# Designing a Minibinder Against a DUF1036 Domain

The target is a DUF1036 domain-containing protein from Bacillales, and the chain shown may be one domain of it: MPFKFRNETNLTVWLAAAFYDPTCSSKWRKQGWFRMAPGQIITLWPGPATYSDVYFFARDTNETRKWEGNEYNVVLPLGYMGFSNGLEYYFDRCWGDPNTEPNKIRRGLIGIRATADDFTYPIR

The binder is a 73-residue minibinder, which starts from this sequence: DKKVVEAARAILKTIEAGDIDNPSIHHIEVVYAYLAENPGILESDGELGKLLREVVASLEAVFASLDTDEKPN

Predicted complex (target, then binder):
């Protein structure tokens, strides 16, 4: 059951997401940064996530807009000194694993529950 | 130079206000892009070098203070 995001803004959006992963000792995985052009749809790859709860943080390139919640504060790696060209750093790890990157930030996530088998969340 | 000074000062203002979890990601990127484009600036004697050393030291303290993730249920 895929969970998708659609960027319904005119902005380039950078997304970090957390979702269920039974192979993690914490049972949750976090991934980012996904760059989304205006109008772009991405499929967040979760394994078969029962009841499809997904948490996310997003912002546009210049941070004129943020999508940030009050649920679960998560450390989001930003990358390495001198190598960040925007939020192009890729990370994929279990929630609770060490965040070894020198540059990182903590943000609150928005929680979403999918209401259909093929679900697309609109980023507006 | 103006853009990096504004970013650095905004970061410091946020951290000094005690809002250590919320420095702008964009401002952090502006500072670190400037450092990458200007090797040696952190060793300069000018006012910009002093400002950048201060903001980097503050950010490194914030980064070092970050713990593991809050556990979801």
């Amino acid at each position: 059951m895929p969970f998708k995001f659609r960027n319904e803004t005119n902005l380039t959006v950078w997304l970090a997401a957390a979702f269920y992963d039974p192979t993690c000792s914490s049972k949750w995985r976090k991934q980012g940064w996904f760059r989304m052009a205006p109008g772009q749809i991405i499929t967040l790859w979760p394994g078969p996530a029962t009841y499809s709860d997904v948490y996310f943080f997003a912002r546009d390139t210049n941070e004129t807009r943020k999508w940030e919640g009050n649920e679960y504060n998560v450390v989001l790696p930003l990358g390495y000194m001198g190598f960040s060209n925007g939020l192009e750093y890729y990370f994929d790890r279990c929630w609770g694993d060490p965040n070894t990157e020198p540059n990182k930030i903590r943000r609150g996530l928005i929680g979403i529950r999918a209401t259909a088998d093929d679900f697309t969340y609109p980023i507006r | 130079d103006k853009k990096v000074v504004e970013a650095a000062r905004a970061i410091l203002k946020t951290i000094e206000a005690g809002d250590i979890d919320n420095p702008s990601i964009h401002h952090i990127e502006v500072v670190y892009a400037y450092l990458a484009e200007n090797p040696g600036i952190l060793e300069s004697d000018g006012e910009l070098g002093k400002l950048l050393r201060e903001v980097v030291a503050s950010l490194e303290a914030v980064f070092a203070s970050l713990d593991t993730d809050e556990k979801p249920n």

Structures and outcomes alike are computed here, not measured; the binding effects are plausible, but they remain predictions.

## The site

The target surface combines strands with the loops between them. One region is rich in aromatic side chains: Trp28, Tyr55, Tyr72 and Trp95. Another is basic, with Lys104, Arg106 and Arg107 along one strand, and Lys30, Arg59 and Lys66 nearby. Between them lie greasy residues such as Val75, Leu78 and Ile105, and a loop containing Met81, Gly82 and Phe83.

The starting binder meets this surface with helix 2, helix 3 and the loops beside them. Binder Asp21 forms a salt bridge with Arg106, Glu29 with Arg59, and Asp69 with Lys30. Ile25 and Leu66 cover nonpolar ground, while Pro72 sits among Trp28, Tyr72 and Trp95. This design is the first reference; a design that outperforms the reference replaces it.

## S24Y/H26M/L66F/K71R

This design changes four binder positions: S24Y, H26M, L66F and K71R. It underperforms the reference by a wide margin in silico, and the reference stays. Ser24 hydrogen-bonds to target Glu63, and His26 lies against Asn62 while its backbone also bonds to Glu63. Leu66 covers Val75, Lys104, Ile105 and Arg106; Lys71 only grazes Tyr72. The model cannot place the new complex reliably, so no replacement contacts can be read. Tyr is much bulkier than Ser, which may disturb the loop, but the four mutations cannot be separated.

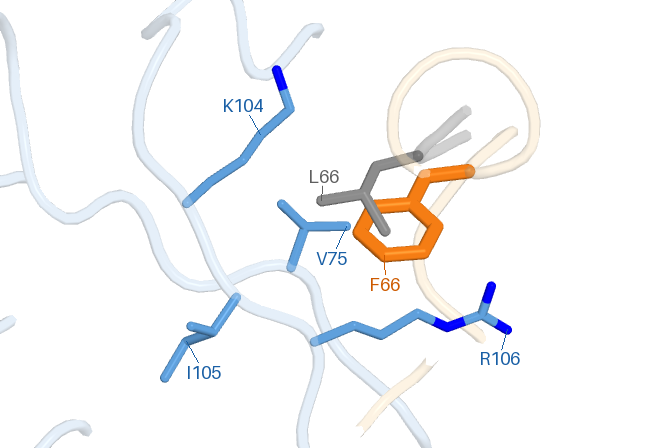
Close-up of L66F, with the old side chain gray, the new one orange, and target residues Val75, Lys104, Ile105 and Arg106 blue. Each close-up shows one of several predicted models, with close polar atoms joined by dashes; a bond that most other predictions lack is treated as absent in the text.

## D21E/L66F

Here D21E joins L66F on the unchanged reference. Predicted affinity is far lower, and neither mutation is kept. Asp21, in the loop before helix 2, forms a salt bridge with target Arg106, and its backbone bonds to Arg107. Glu preserves the negative charge but is longer, which may unsettle a close pairing. The predicted pose is again unreliable, so this stays a guess, and L66F could equally be involved.

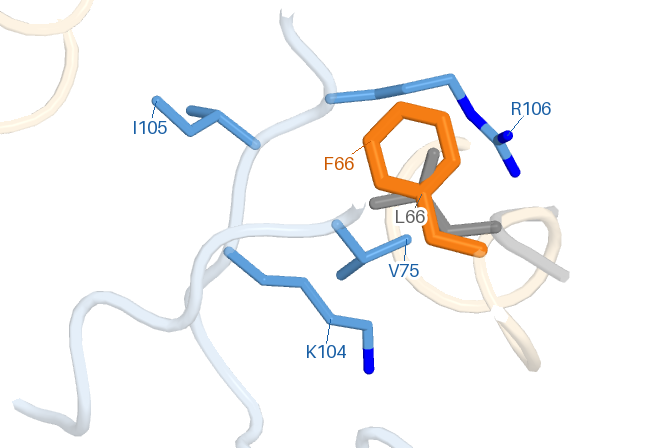
Close-up of L66F, drawn with target residues Val75, Lys104, Ile105 and Arg106.

## D21L/F63D/L66S/E70L

Four mutations arrive together: D21L, F63D, L66S and E70L. The design falls far behind the reference in silico, which carries on unchanged. Asp21 loses the charge that pairs with Arg106. Phe63 had rested on Pro102, Asn103 and Lys104, and Leu66 on the neighboring strand. Glu70 had touched Tyr72 and hydrogen-bonded to Asn73 and Trp95. Small, polar Ser probably covers the nonpolar strand less well than Leu, but without a dependable pose no single mutation can be blamed.

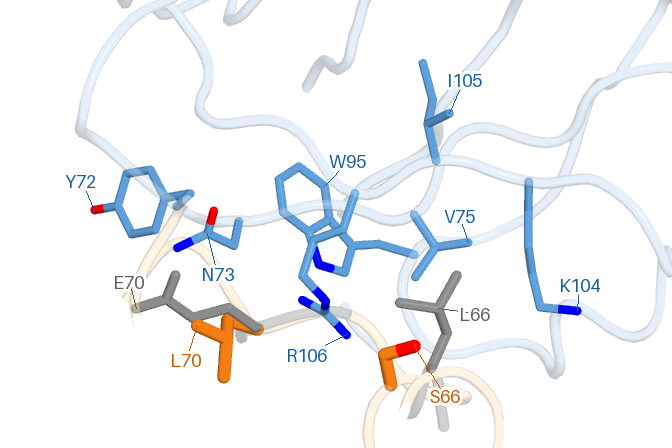
Close-up of E70L and L66S, drawn with target residues Tyr72, Asn73, Val75, Trp95, Lys104, Ile105 and Arg106.

## A17N/D21N

This design pairs A17N, in helix 1, with D21N. It underperforms in silico, plainly though not drastically, and the reference holds. Ala17 has no steady contact with the target. Asp21 has its salt bridge to Arg106, which neutral Asn cannot form. Whether that loss matters most is unclear: the new pose is uncertain, and the contacts do not separate the two mutations.

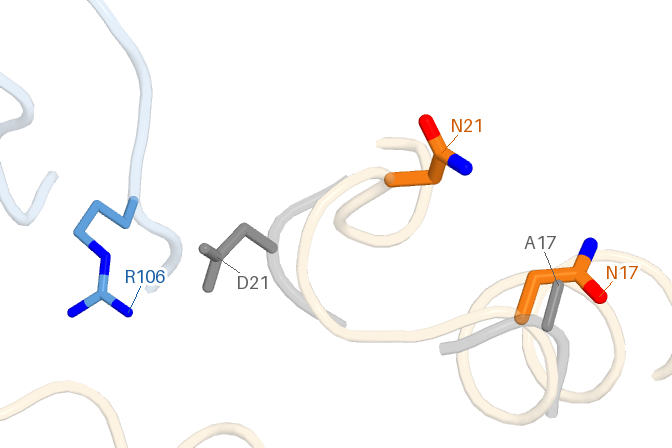
Close-up of D21N and A17N, with the variant laid onto the earlier design's pose and target residue Arg106 drawn.

## P23I/Y32S/L66F/K71P

The next design carries P23I, Y32S, L66F and K71P. It outperforms the reference in silico, so all four mutations carry forward. Ile23 keeps the backbone hydrogen bond to Arg107. Ser32 gives up Tyr32's contact with Met81 but hydrogen-bonds to Asn103, while binder Leu35 now reaches Met81. Phe66 covers the same four target residues as Leu66. Pro71 settles against Ser26 and Trp95, where Lys71 had only grazed Tyr72; a nonpolar ring plausibly suits Trp95 better than a charged chain. Asp69 also gains contact with Val75 and a hydrogen bond to Trp95. The credit belongs to the group, though L66F is evidently tolerated in this company.

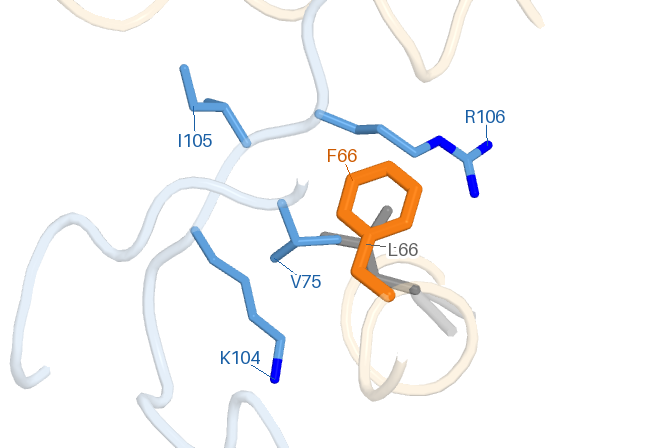
Close-up of L66F, drawn with target residues Val75, Lys104, Ile105 and Arg106.

## F63N/D67E

Two helix 3 residues change, F63N and D67E. Predicted affinity is essentially level with the reference, and neither mutation is adopted. Phe63 rests on Pro102, Asn103 and Lys104; Asn63 keeps Lys104 and hydrogen-bonds to the backbone of Pro102. Glu67 retains the backbone hydrogen bonding to Asn99 but loses Asp67's salt bridge with Lys104. The new polar contact may offset what is lost, leaving little net change.

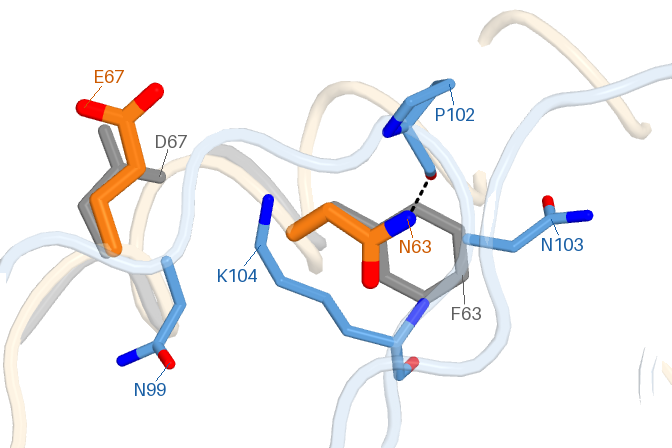
Close-up of D67E and F63N, drawn with target residues Asn99, Pro102, Asn103 and Lys104.

## I25Y/S65D

I25Y opens helix 2 with an aromatic residue, and S65D adds a charge on helix 3. The design underperforms severely in silico, and the reference stays. Ile25 sits among Phe57, Arg59, Glu63, Leu78 and Ile105, with a backbone hydrogen bond to Glu63. Tyr is larger and carries a hydroxyl, so it may fit this mostly nonpolar spot poorly. Ser65 barely meets Arg106, to which an added Asp might have looked attractive. No trustworthy pose shows which mutation does the harm.

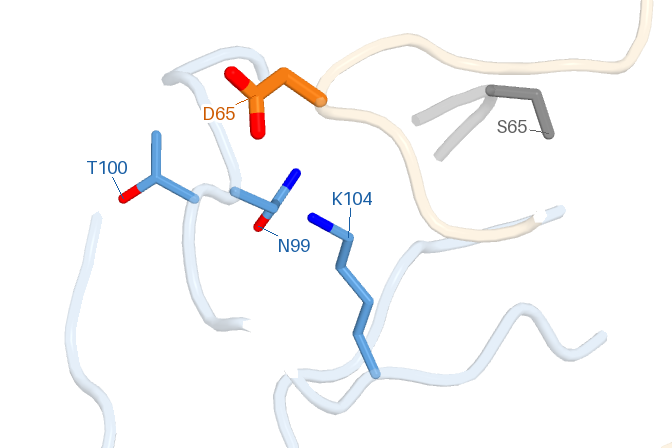
Close-up of S65D, with the variant laid onto the earlier design's pose and target residues Asn99, Thr100 and Lys104 drawn.

## I23D/F66L

This design combines I23D with F66L, which restores the starting residue at position 66. Predicted affinity drops far below the reference, and both mutations are set aside. Ile23 contributes a backbone hydrogen bond to Arg107, and Phe66 covers Val75, Lys104, Ile105 and Arg106. Asp could in principle attract nearby Arg107, so charge alone does not explain the result. Leu offers less surface than Phe, a possible factor, but the modelled pose is too uncertain to test it.

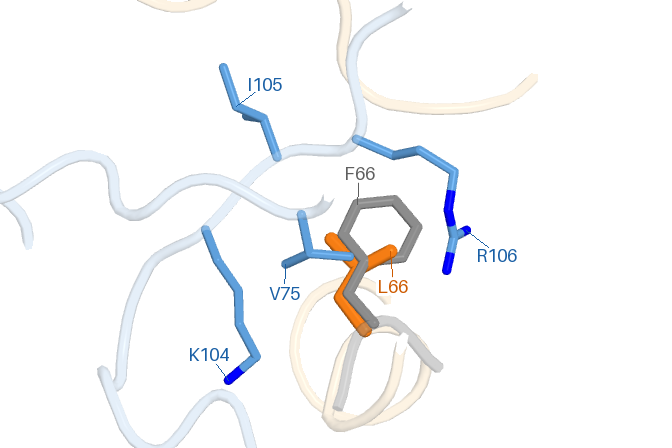
Close-up of F66L, drawn with target residues Val75, Lys104, Ile105 and Arg106.

## I20M/I28R/S32T/D69N

Four mutations, I20M, I28R, S32T and D69N, spread across the interface. The design does far worse than the reference in silico and is dropped. Ile20 makes only slight contact with Arg106, whereas Ile28 lies against Leu78 and Asn103, and Ser32 hydrogen-bonds to Asn103. Asp69 is the busiest: it has a salt bridge with Lys30, hydrogen bonds to Trp95 and to the backbones of Val75 and Gly96, and contact with Val74, Val75 and Trp95. Asn removes the charge that pairs with Lys30, a likely cost, but the pose is unresolved and the mutations are confounded.

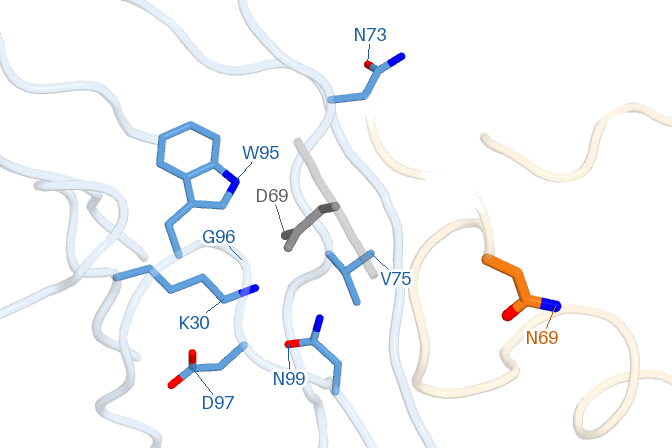
Close-up of D69N, with the variant laid onto the earlier design's pose and target residues Lys30, Asn73, Val75, Trp95, Gly96, Asp97 and Asn99 drawn.

## I20V/E29L/F63L/E70K

Now I20V, E29L, F63L and E70K change together. Predicted affinity is much lower, and the reference survives. Glu29 forms a salt bridge with Arg59, hydrogen-bonds to the backbone of Leu87 and touches Asn85. Leu cannot supply that charge or hydrogen bond, which may contribute to the loss. Phe63 loses its ring, Glu70 reverses its charge near a backbone hydrogen bond to Trp95, and Ile20 changes only slightly. The complex has no dependable predicted pose, so the shares stay unknown.

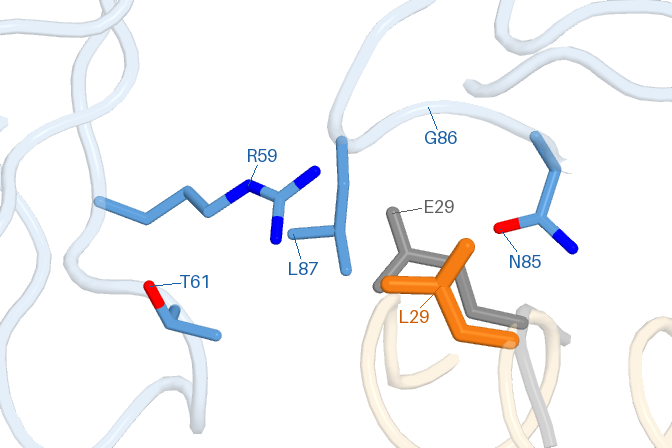
Close-up of E29L, with the variant laid onto the earlier design's pose and target residues Arg59, Thr61, Asn85, Gly86 and Leu87 drawn.

## D21N/A33Q

D21N returns, this time with A33Q on helix 2. The design outperforms the reference in silico, and both mutations carry forward. Asn21 trades the salt bridge for hydrogen bonds to Asn73 and Arg106, stays against Arg106 and keeps its backbone bond to Arg107. A neutral amide can hydrogen-bond to both neighbors, which may compensate for the missing charge. Gln33 lightly touches Gly82 and Phe83. Elsewhere, Asn22 gains a hydrogen bond to Lys66 and Pro71 reaches Trp28, while Ala36 loses Gly82 and Asp67 a backbone bond to Asn99. D21N underperformed beside A17N on an earlier reference, so its effect may depend on context.

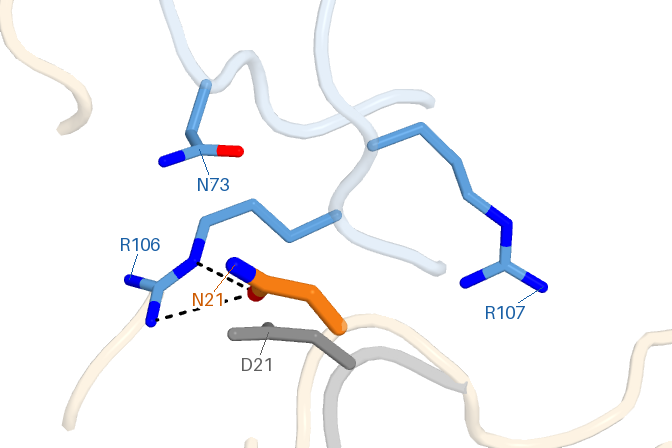
Close-up of D21N, drawn with target residues Asn73, Arg106 and Arg107.

## N21W/F63D

This design introduces N21W and F63D. It falls far short of the reference in silico, and neither is kept. Asn21 hydrogen-bonds to Asn73 and Arg106, and Phe63 rests on Pro102 and Lys104. Trp is far bulkier than Asn and may crowd the loop. Asp63 might be expected to attract Lys104, yet the pair brings no benefit, and the uncertain pose does not say why.

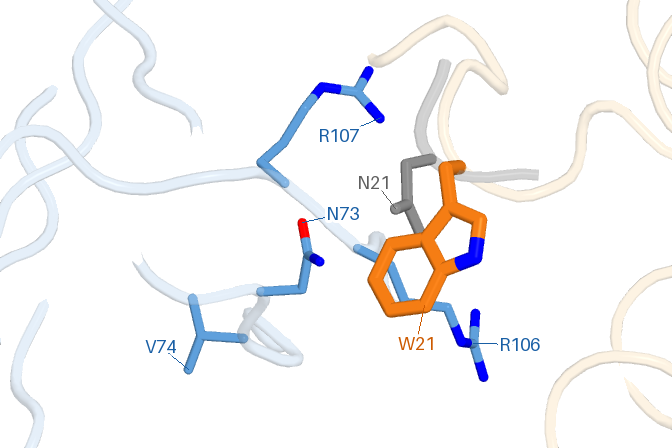
Close-up of N21W, drawn with target residues Asn73, Val74, Arg106 and Arg107.

## P71R/P72E

Both prolines in the C-terminal loop become charged, through P71R and P72E. The design underperforms in silico, and the reference remains. Here the pose is readable. Pro71 touches Ser26, Trp28 and Trp95; Arg71 touches only Tyr72. Pro72 sits among Trp28, Tyr55, Tyr72 and Trp95; Glu72 has no steady contact. Asp69 also loses Val74, Val75 and its hydrogen bond to Trp95. New salt bridges, Asp67 with Lys104 and Glu70 with Arg106, do not rescue the prediction. Charged chains probably suit this aromatic patch less than nonpolar rings.

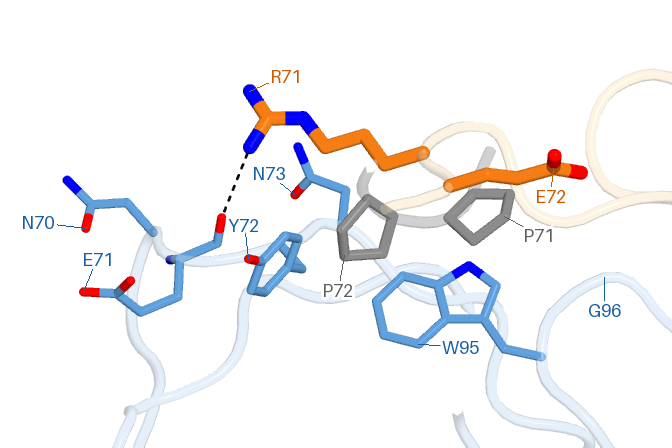
Close-up of P71R and P72E, with the old binder laid onto the new pose and target residues Asn70, Glu71, Tyr72, Asn73, Trp95 and Gly96 drawn.

## E29F/Q33K/F66L/P71K

This design brings E29F, Q33K, F66L and P71K. Its predicted affinity is far lower, so the reference stands. Phe29 gains ground, touching Phe83, Ser84 and Asn85 where Glu29 met only Asn85. The other three lose it: Lys33 has no steady contact, Leu66 keeps Lys104 and Arg106 but not Val75 or Ile105, and Lys71 merely skims Tyr72 and Gly96. Ile28 also loses Leu78, and Ser32 its hydrogen bond to Asn103. The smaller Leu plausibly leaves the strand less covered, though four mutations share the result.

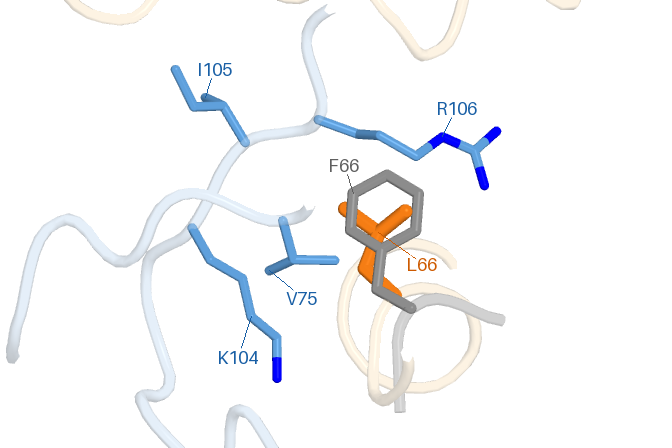
Close-up of F66L, drawn with target residues Val75, Lys104, Ile105 and Arg106.

## A36V/F66M

A36V enlarges a small helix 2 residue, and F66M replaces a ring with a flexible chain. The design underperforms in silico, and the reference stays. Val36 keeps Met81 and adds Gly82; Met66 still touches all four of Phe66's partners. Asp67 even gains a salt bridge with Lys104, while Asn21 loses its hydrogen bond to Arg106. Contacts this well preserved do not really explain the drop.

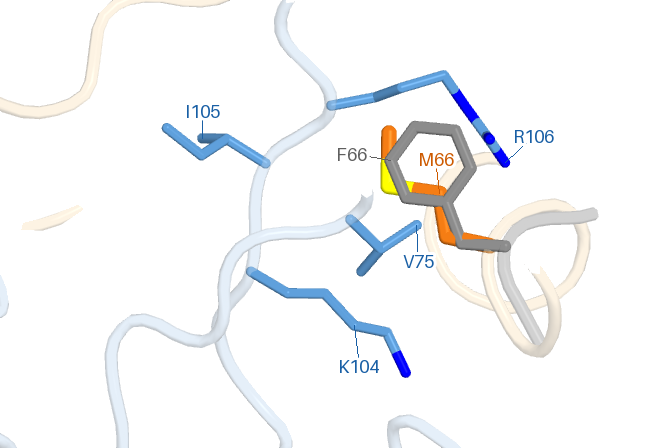
Close-up of F66M, drawn with target residues Val75, Lys104, Ile105 and Arg106.

## N22L/S65A

N22L changes the loop before helix 2, and S65A trims helix 3. The design is far worse than the reference in silico and is not adopted. Asn22 hydrogen-bonds to Lys66, which a Leu side chain cannot do; Leu22 only brushes Arg107. Position 65 makes the same slight contact with Arg106 either way. Asp69 also loses its hydrogen bond to the backbone of Gly96. Losing the polar partner for Lys66 is a reasonable suspect, though not an isolated one.

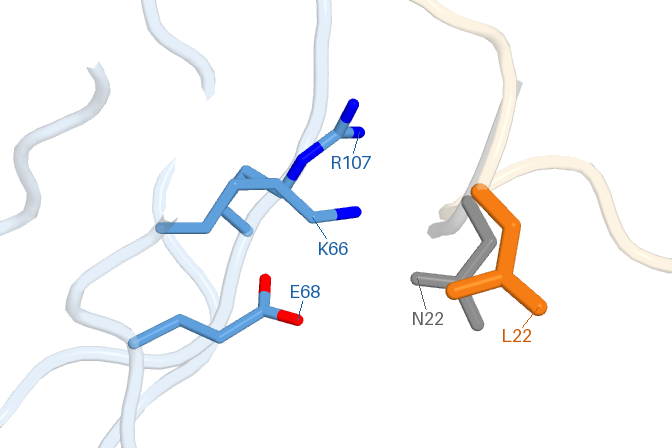
Close-up of N22L, drawn with target residues Lys66, Glu68 and Arg107.

## N21E/I28L

This design pairs N21E with I28L. Predicted affinity falls far below the reference, which continues. Glu21 stays against Arg106 and keeps the backbone bond to Arg107, but the side-chain hydrogen bonds to Asn73 and Arg106 disappear, and no salt bridge replaces them. Leu28 has only light contacts where Ile28 lay firmly against Leu78 and Asn103. Hydrogen bonds from Asn22 to Lys66 and Ser32 to Asn103 vanish too. The longer acid may not fit where Asn does, but I28L clouds the comparison.

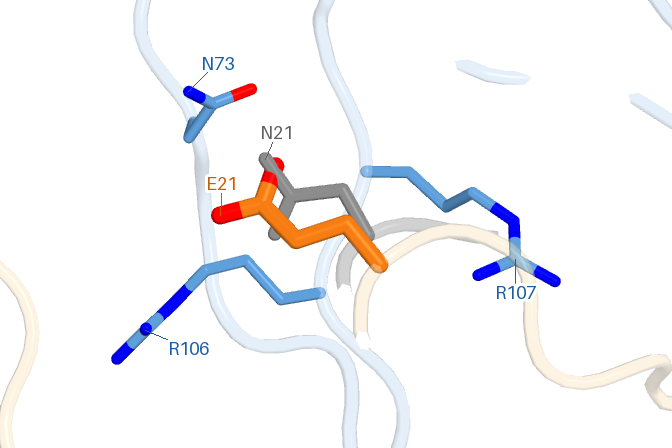
Close-up of N21E, drawn with target residues Asn73, Arg106 and Arg107.

## F63H/P72F

F63H places a polar ring on helix 3, and P72F an aromatic one in the C-terminal loop. The design outperforms the reference in silico, and both mutations carry forward. His63 gives up Pro102, stays against Lys104 and hydrogen-bonds to its backbone. Phe72 keeps all of Pro72's partners: Trp28, Tyr55, Tyr72 and Trp95. An aromatic side chain is a natural match for that cluster. Asp69 gains a hydrogen bond to Asn99 but loses some contacts with Val74, Trp95 and Gly96. The two mutations share the credit.

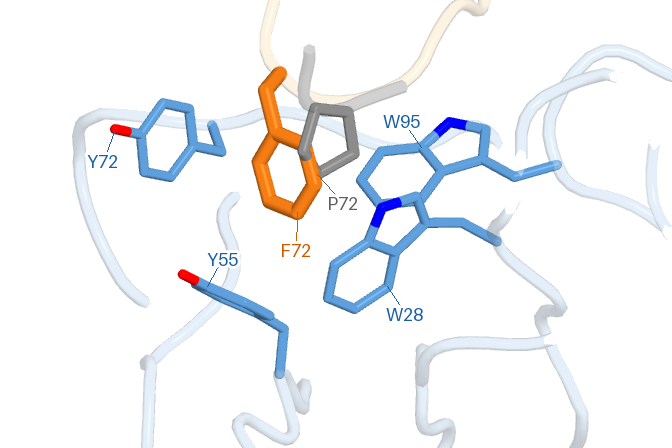
Close-up of P72F, drawn with target residues Trp28, Tyr55, Tyr72 and Trp95.

## S32F/F66L

S32F puts a large ring on helix 2, alongside F66L. The design underperforms heavily in silico, and the reference is retained. Ser32 hydrogen-bonds to Asn103 and to the backbone of Gly82, and touches Phe83. Phe32 instead lies against Met81 and Asn103, and cannot make those side-chain hydrogen bonds. Ile28 loses Leu78 and Asn103. Leu66 covers the strand well in this pose, so lost contact at position 66 does not explain the result.

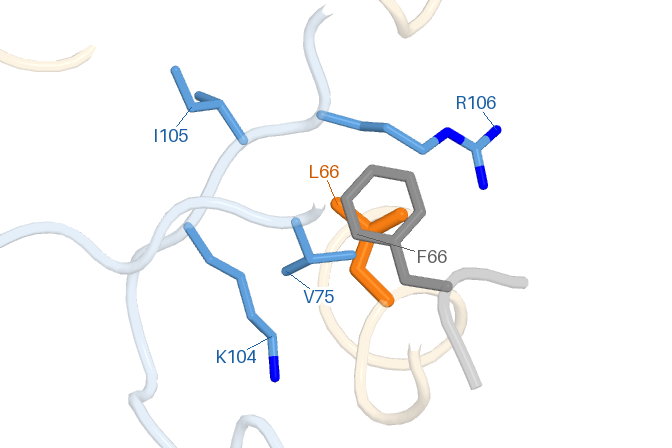
Close-up of F66L, drawn with target residues Val75, Lys104, Ile105 and Arg106.

## The best design

The overall best is the F63H/P72F design, which also carries D21N, P23I, Y32S, A33Q, L66F and K71P. It far outperforms the starting design in silico, with a confidently predicted interface: DKKVVEAARAILKTIEAGDINNISIHHIEVVSQYLAENPGILESDGELGKLLREVVASLEAVHASFDTDEPFN

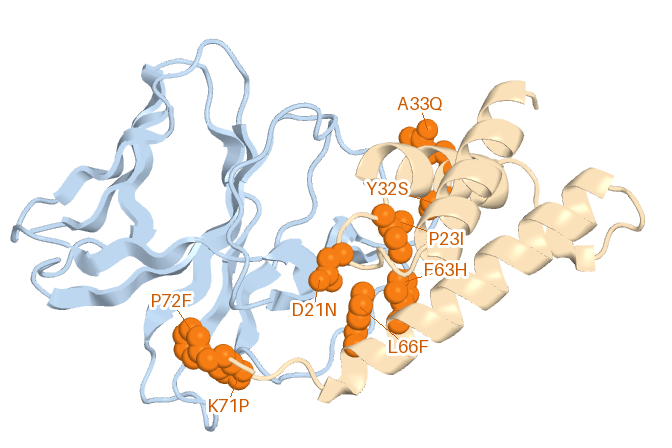
The whole final complex, with the target pale blue, the binder pale orange, and the side chains that differ from the start shown as orange spheres.

## What this target wants from a binder

The predictions favor nonpolar rings in the C-terminal loop. Pro71 and Phe72 meet Trp28, Tyr55, Tyr72 and Trp95, and designs with Arg or Lys at 71, or Glu at 72, all fare worse. Beside them, Asp69 pairs with Lys30 and hydrogen-bonds around Trp95; its one replacement, Asn, appears in a much weaker group.

On helix 3, Phe66 is the favored cover for Val75, Ile105 and Arg106. Every design that replaces it with Leu or Met does worse, always with other mutations present. Position 63, next to Lys104, accepts polar Asn or His; both designs with Asp there do far worse.

In the loop before helix 2, small polar residues are favored: Asn21 for Arg106 and Asn22 for Lys66. Glu, Leu and Trp at 21 all occur in far weaker designs, while Asn itself has mixed results across two backgrounds. On helix 2, Ile25 and Ile28 supply compact nonpolar contact around Leu78, and Ser32 hydrogen-bonds to Asn103 and Gly82. Their replacements all appear in much weaker designs, though never alone.

What to avoid, then, is charge against the aromatic patch, bulk in the tight polar loop, and the assumption that an added acid will pay off wherever the target is basic. Since nearly every lesson comes from combined mutations, single changes at 21, 66 and 72 would be the most informative next comparisons.